# Side-chain replacements in a minibinder for a Dabb family protein

The target was a Dabb family protein from Betaproteobacteria.

Target sequence: MAIKHIVLVKFNGEASEGKIAELSKAFAELQFKIKGITAFEAGVNESPEGLNRGLTHAFVMSFVDGAARDAYLPHEQHQAFVSNLKPYLDDVLVVDYSL

Starting binder: SNNGLKLADPEASAEEKRQSARYWFRRIKRRSKSLESFRRAITYMIEDYKDLGRFKDLQNREIFVAALREVLREGEEALLRELEELVYRD

All structures and binding effects described here were computed, and none has been tested by experiment.

## Mutant 1: R73K

Binder R73 lay in a loop and had no stable contact with the target. Replacing it with lysine was expected to leave binding about the same, so the starting design was kept. K73 also stayed clear of the target, and retaining the positive charge probably left little to change.

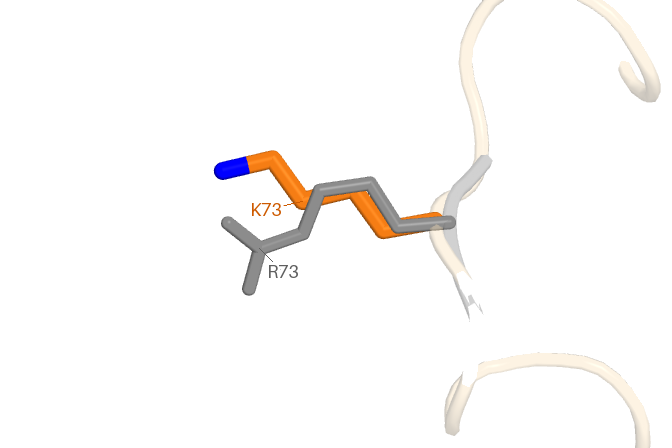
R73K is shown with the old side chain gray and the new one orange; target residues, blue in these close-ups, are too distant to appear. Throughout, dashed lines are the polar contacts of just the one model drawn; some don't hold up in repeat predictions, and the text doesn't count them.

## Mutant 2: A8L and R54K

Binder loop residues A8 and R54 both rested against target E76, with R54 also forming a salt bridge to it. The double mutant was expected to be a weaker binder than the starting design and was set aside.

L8 still lay against E76, but K54 only grazed it, while binder D48 gained a hydrogen bond to target H75. Lysine may have been unable to reproduce the reach and geometry of arginine's salt bridge, although the two replacements were not tested separately.

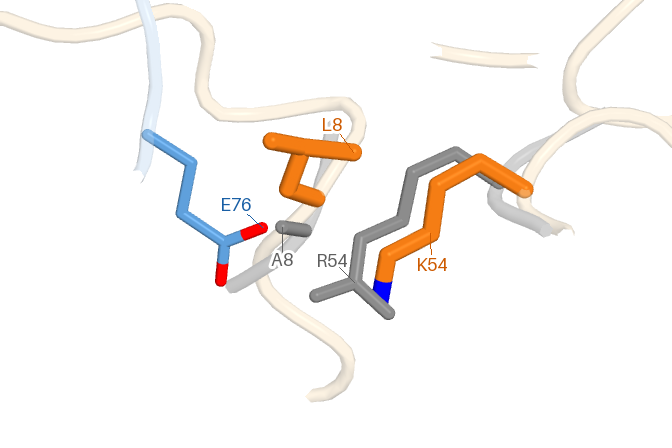
A8L and R54K are shown with target E76.

## Mutant 3: K17R and E85R

Binder K17, in helix 1, and E85, in helix 4, had no lasting contact with the target. Changing both to arginine was expected to give a much stronger binder, and this became the best design so far.

Neither arginine engaged the target, and binder A8 lost its packing against target E76, so the contacts did not explain the gain. The added positive charge may have affected the binder's fold or long-range electrostatics, but neither replacement could be credited alone.

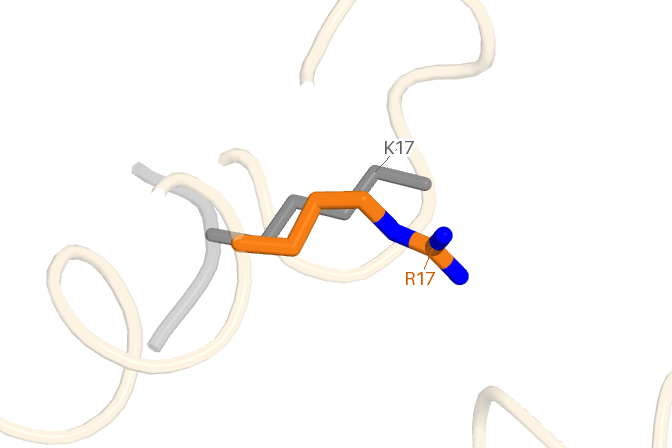
K17R is shown, with no target residue near enough to draw.

## Mutant 4: W24T

In helix 1, binder W24 lay across target L73 and P74. Threonine here was expected to bind about as well as the best design so far and was not adopted.

T24 reached only P74. Binder L5 lost its backbone hydrogen bond to that proline, while binder M45 moved into contact with it. This new packing may have offset the losses, and the large indole ring appeared dispensable.

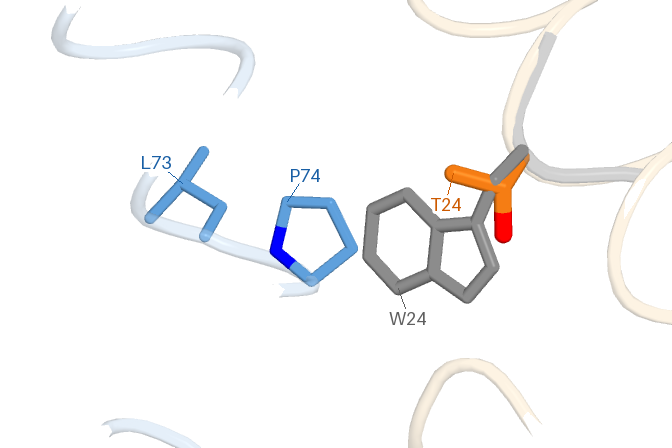
W24T is shown beside target L73 and P74.

## Mutant 5: L52H

Binder L52, in helix 2, brushed target H75, E76 and Q77. Replacing it with histidine was expected to hurt, so leucine stayed.

H52 made no steady contact with the target. Binder Y44 also lost its contact with target A71, although binder D48 gained a hydrogen bond to H75. A flat, polar ring probably fitted this spot less well than leucine's branched hydrocarbon.

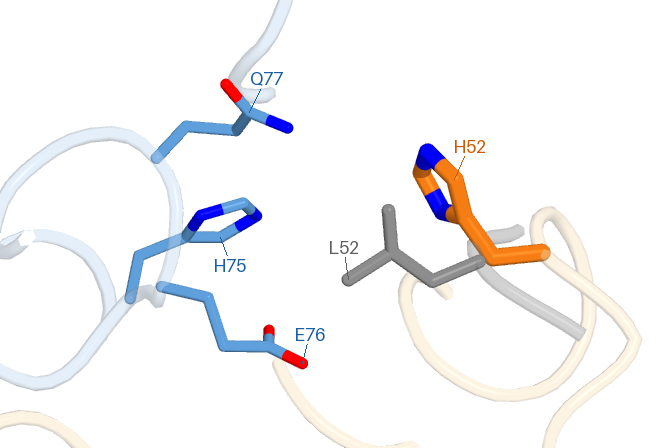
L52H is shown with target H75, E76 and Q77.

## Mutant 6: Y49N

Binder Y49, also in helix 2, made only glancing contact with target E76. The asparagine mutant was expected to be a stronger binder and became the best design so far, carrying K17R and E85R forward.

N49 had no stable target contact. Target P74 gained packing from binder M45 and lost it from binder L5, whose backbone hydrogen bond remained. Removing a bulky, little-used ring may have let helix 2 settle more comfortably against the target.

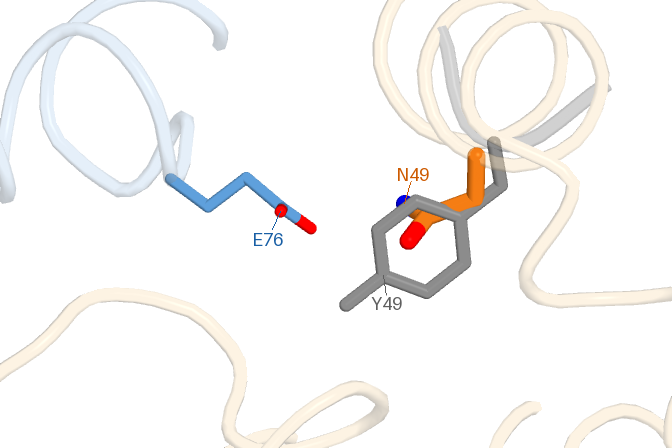
Y49N is shown near target E76.

## Mutant 7: L52M

In the updated design, binder L52 sat against target E76. Methionine was expected to weaken binding and was not kept.

M52 touched H75 as well as E76, so a wider contact brought no predicted benefit. Its longer, more flexible chain may have been costlier to hold in place. Together with the histidine result, this suggested that leucine's shape mattered as well as its hydrophobicity.

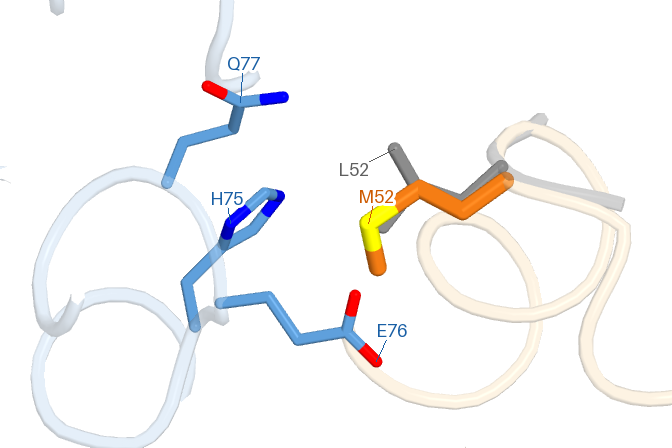
L52M is shown alongside target H75, E76 and Q77.

## Mutant 8: A8F and L52F

Binder A8 skimmed target E76, and binder L52 packed against the same residue. With phenylalanine at both positions, the mutant was expected to be a much weaker binder than the best design so far and was dropped.

F8 found no lasting contact, whereas F52 spread over H75, E76 and Q77. The ring at 52 may have been a poor fit to this polar surface, consistent with the other departures from leucine, but F8 could also have contributed.

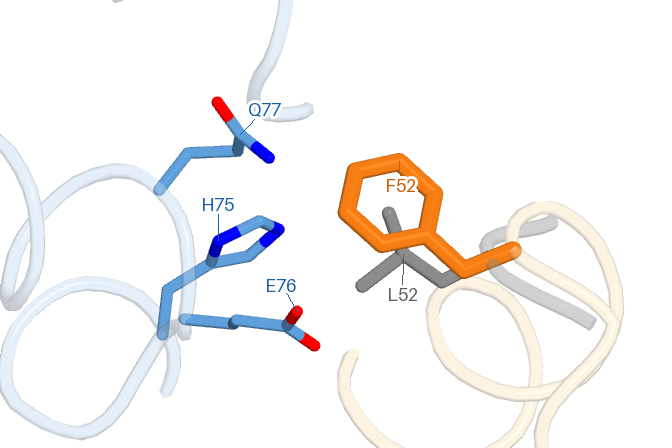
L52F is shown with target H75, E76 and Q77.

## Mutant 9: Y44V and R54D

Binder Y44, in helix 2, covered target K35, A67, A68 and A71, while binder R54 formed the salt bridge with target E76. Together the replacements were expected to hurt greatly, and both were discarded.

V44 reached only A71, and D54 put a negative charge beside E76. Small alanine side chains leave room for a broad ring, which valine probably could not fill, and the charge reversal likely turned attraction into repulsion. The share due to each replacement was unresolved.

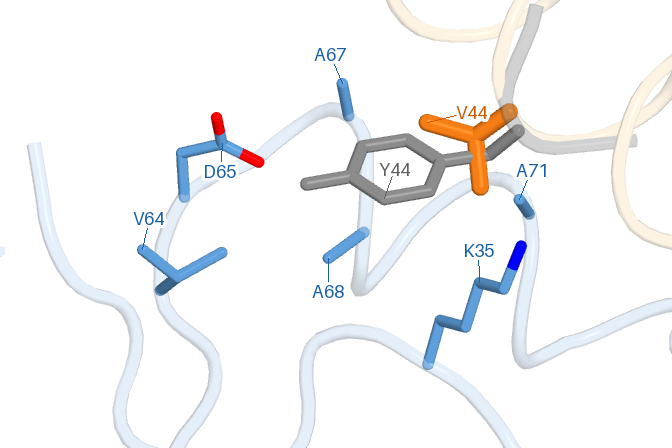
Y44V is shown among target K35, V64, D65, A67, A68 and A71.

## Mutant 10: D48Q

Binder D48, in helix 2, nestled against target H75. A much weaker binder was expected from this single replacement, so aspartate was retained.

Q48 still rested against H75, and the contacts alone did not account for the drop. Glutamine is longer and uncharged, so a plausible inference was that the site favored a short carboxylate near the histidine and the positively charged target K35.

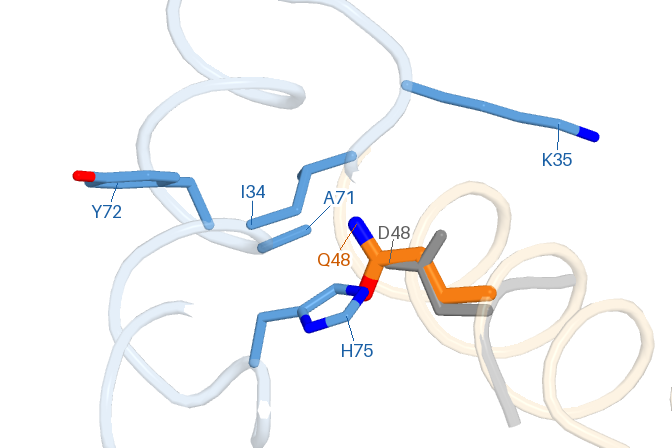
D48Q is shown with target I34, K35, A71, Y72 and H75.

## Mutant 11: L5Q

Binder L5, in the N-terminal loop, formed a backbone-to-backbone hydrogen bond with target P74. Glutamine here was expected to hurt, and the best design so far stood.

Q5 lost that bond and only brushed target Q79 and S83. Elsewhere, binder E47 gained a salt bridge to target K35, and binder L52 came against H75. Leucine may have helped position the loop. The lost bond was an incomplete explanation, since W24T had also lost it at no apparent net cost.

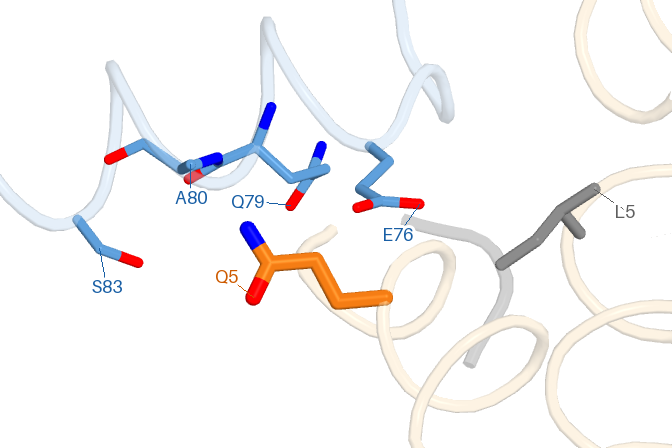
L5Q is shown with target E76, Q79, A80 and S83, with the old binder superposed on the new pose.

## Mutant 12: D48N and N49I

Binder D48 lay against target H75, while its neighbor N49 had no steady partner on the target. This pair of replacements was expected to weaken binding sharply and was not carried forward.

N48 kept the H75 contact and I49 remained unengaged, but binder M45 lost its packing against target P74. Asparagine is nearly the size of aspartate, so this result and D48Q both pointed toward a need for the negative charge. However, isoleucine at 49 could also have undone the earlier gain there.

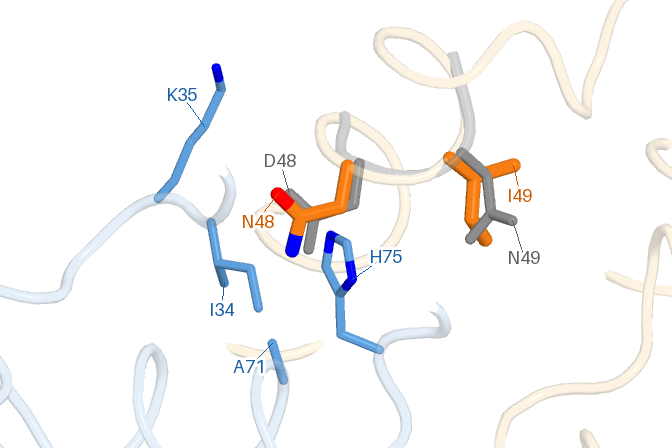
D48N and N49I are shown with target I34, K35, A71 and H75.

## Mutant 13: A8Y

Binder A8 made only slight contact with target E76. The tyrosine mutant was expected to be a weaker binder, so alanine remained.

Y8 lay against target H75 and E76, and binder L5 gained contact with target Q79. These additions did not explain the loss. A large side chain may have displaced the loop from a better position, which would also fit the paired mutants containing A8L and A8F.

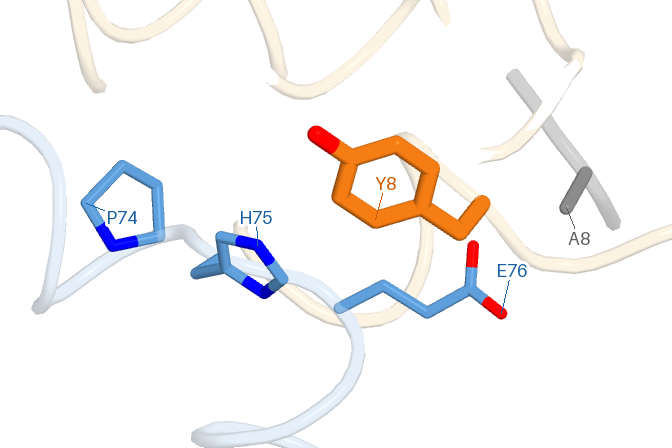
A8Y is shown with target P74, H75 and E76.

## Mutant 14: S1N and E47R

Binder S1, at the N terminus, had no stable target contact, and E47, in helix 2, lightly touched target K35. The combination was expected to hurt and was set aside.

N1 grazed target Q79 and K86, while R47 made no steady contact. Replacing an acid with a base near K35 probably made the local electrostatics less favorable, though an effect of S1N could not be excluded.

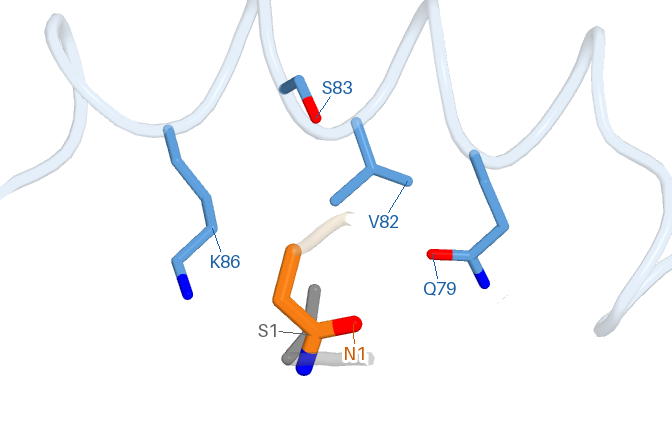
S1N is shown with target Q79, V82, S83 and K86.

## Mutant 15: R31Q

Binder R31, in helix 1, formed a salt bridge with target D70 but also sat near the like-charged target R69. With glutamine, binding was expected to be essentially unchanged, and arginine was kept.

Q31 had no lasting target contact. Attraction and repulsion disappeared together and may have roughly canceled.

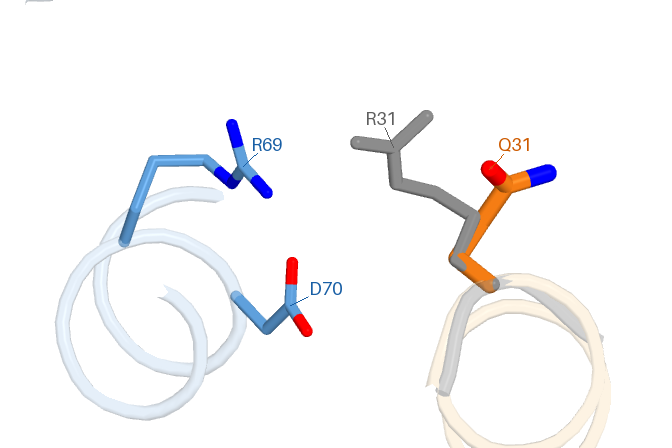
R31Q is shown with target R69 and D70.

## Mutant 16: R31Y

This mutant again replaced binder R31, the arginine close to target R69 and D70. Tyrosine was expected to give a weaker binder than the best design so far and was not adopted.

Y31 made no stable contact either. Because glutamine had given up the same salt bridge without a predicted penalty, the contacts did not explain the difference. A rigid aromatic ring may have suited this charged neighborhood less well than a flexible polar chain.

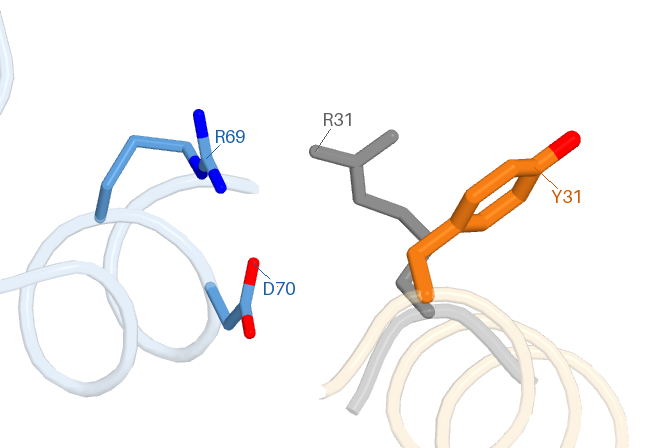
R31Y is shown with target R69 and D70.

## The final design and the target's preferences

The best design overall was mutant 6, combining K17R, E85R and Y49N. It was expected to be a much stronger binder than the starting design, and its interface was predicted with confidence.

Final binder: SNNGLKLADPEASAEERRQSARYWFRRIKRRSKSLESFRRAITYMIEDNKDLGRFKDLQNREIFVAALREVLREGEEALLRELERLVYRD

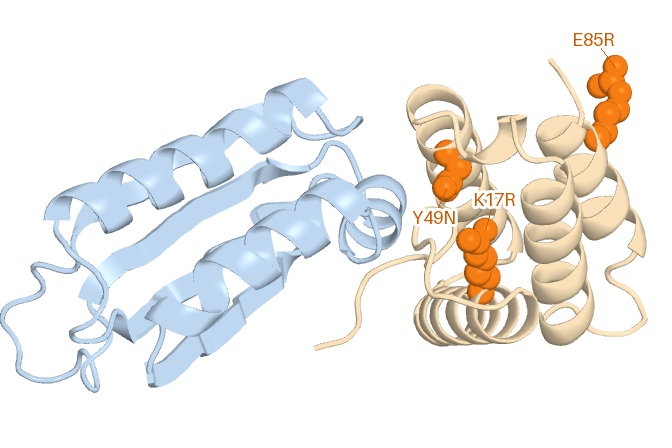
The final complex is shown with the target pale blue, the binder pale orange and the side chains that differ from the start as orange spheres.

The predictions favored an interface built mainly on binder helix 2. There, Y44 offered a broad ring to target K35, A67, A68 and A71, with A41 against A67 and M45 against A71 and P74. Around this patch, binder R40, D51 and R54 formed salt bridges with target D65, K35 and E76, respectively. In helix 1, W24 covered target L73 and P74, and I28 touched D70. Positions 28, 40, 41, 45 and 51 were never varied, and the evidence for Y44 and R54 came only from paired replacements.

The clearest predicted preferences were for aspartate at binder position 48 beside target H75, leucine at 52, leucine at 5 and a small residue at 8. Asparagine was favored over tyrosine at 49, and the arginines at 17 and 85 were favored as a pair. Position 24 tolerated threonine, and 31 tolerated glutamine but not tyrosine.

The models argued against neutralizing binder D48 and, less directly, against placing an acid beside target E76 or a base near target K35. They also disfavored adding bulk around target H75 and E76, where extra contact repeatedly came with weaker predicted binding.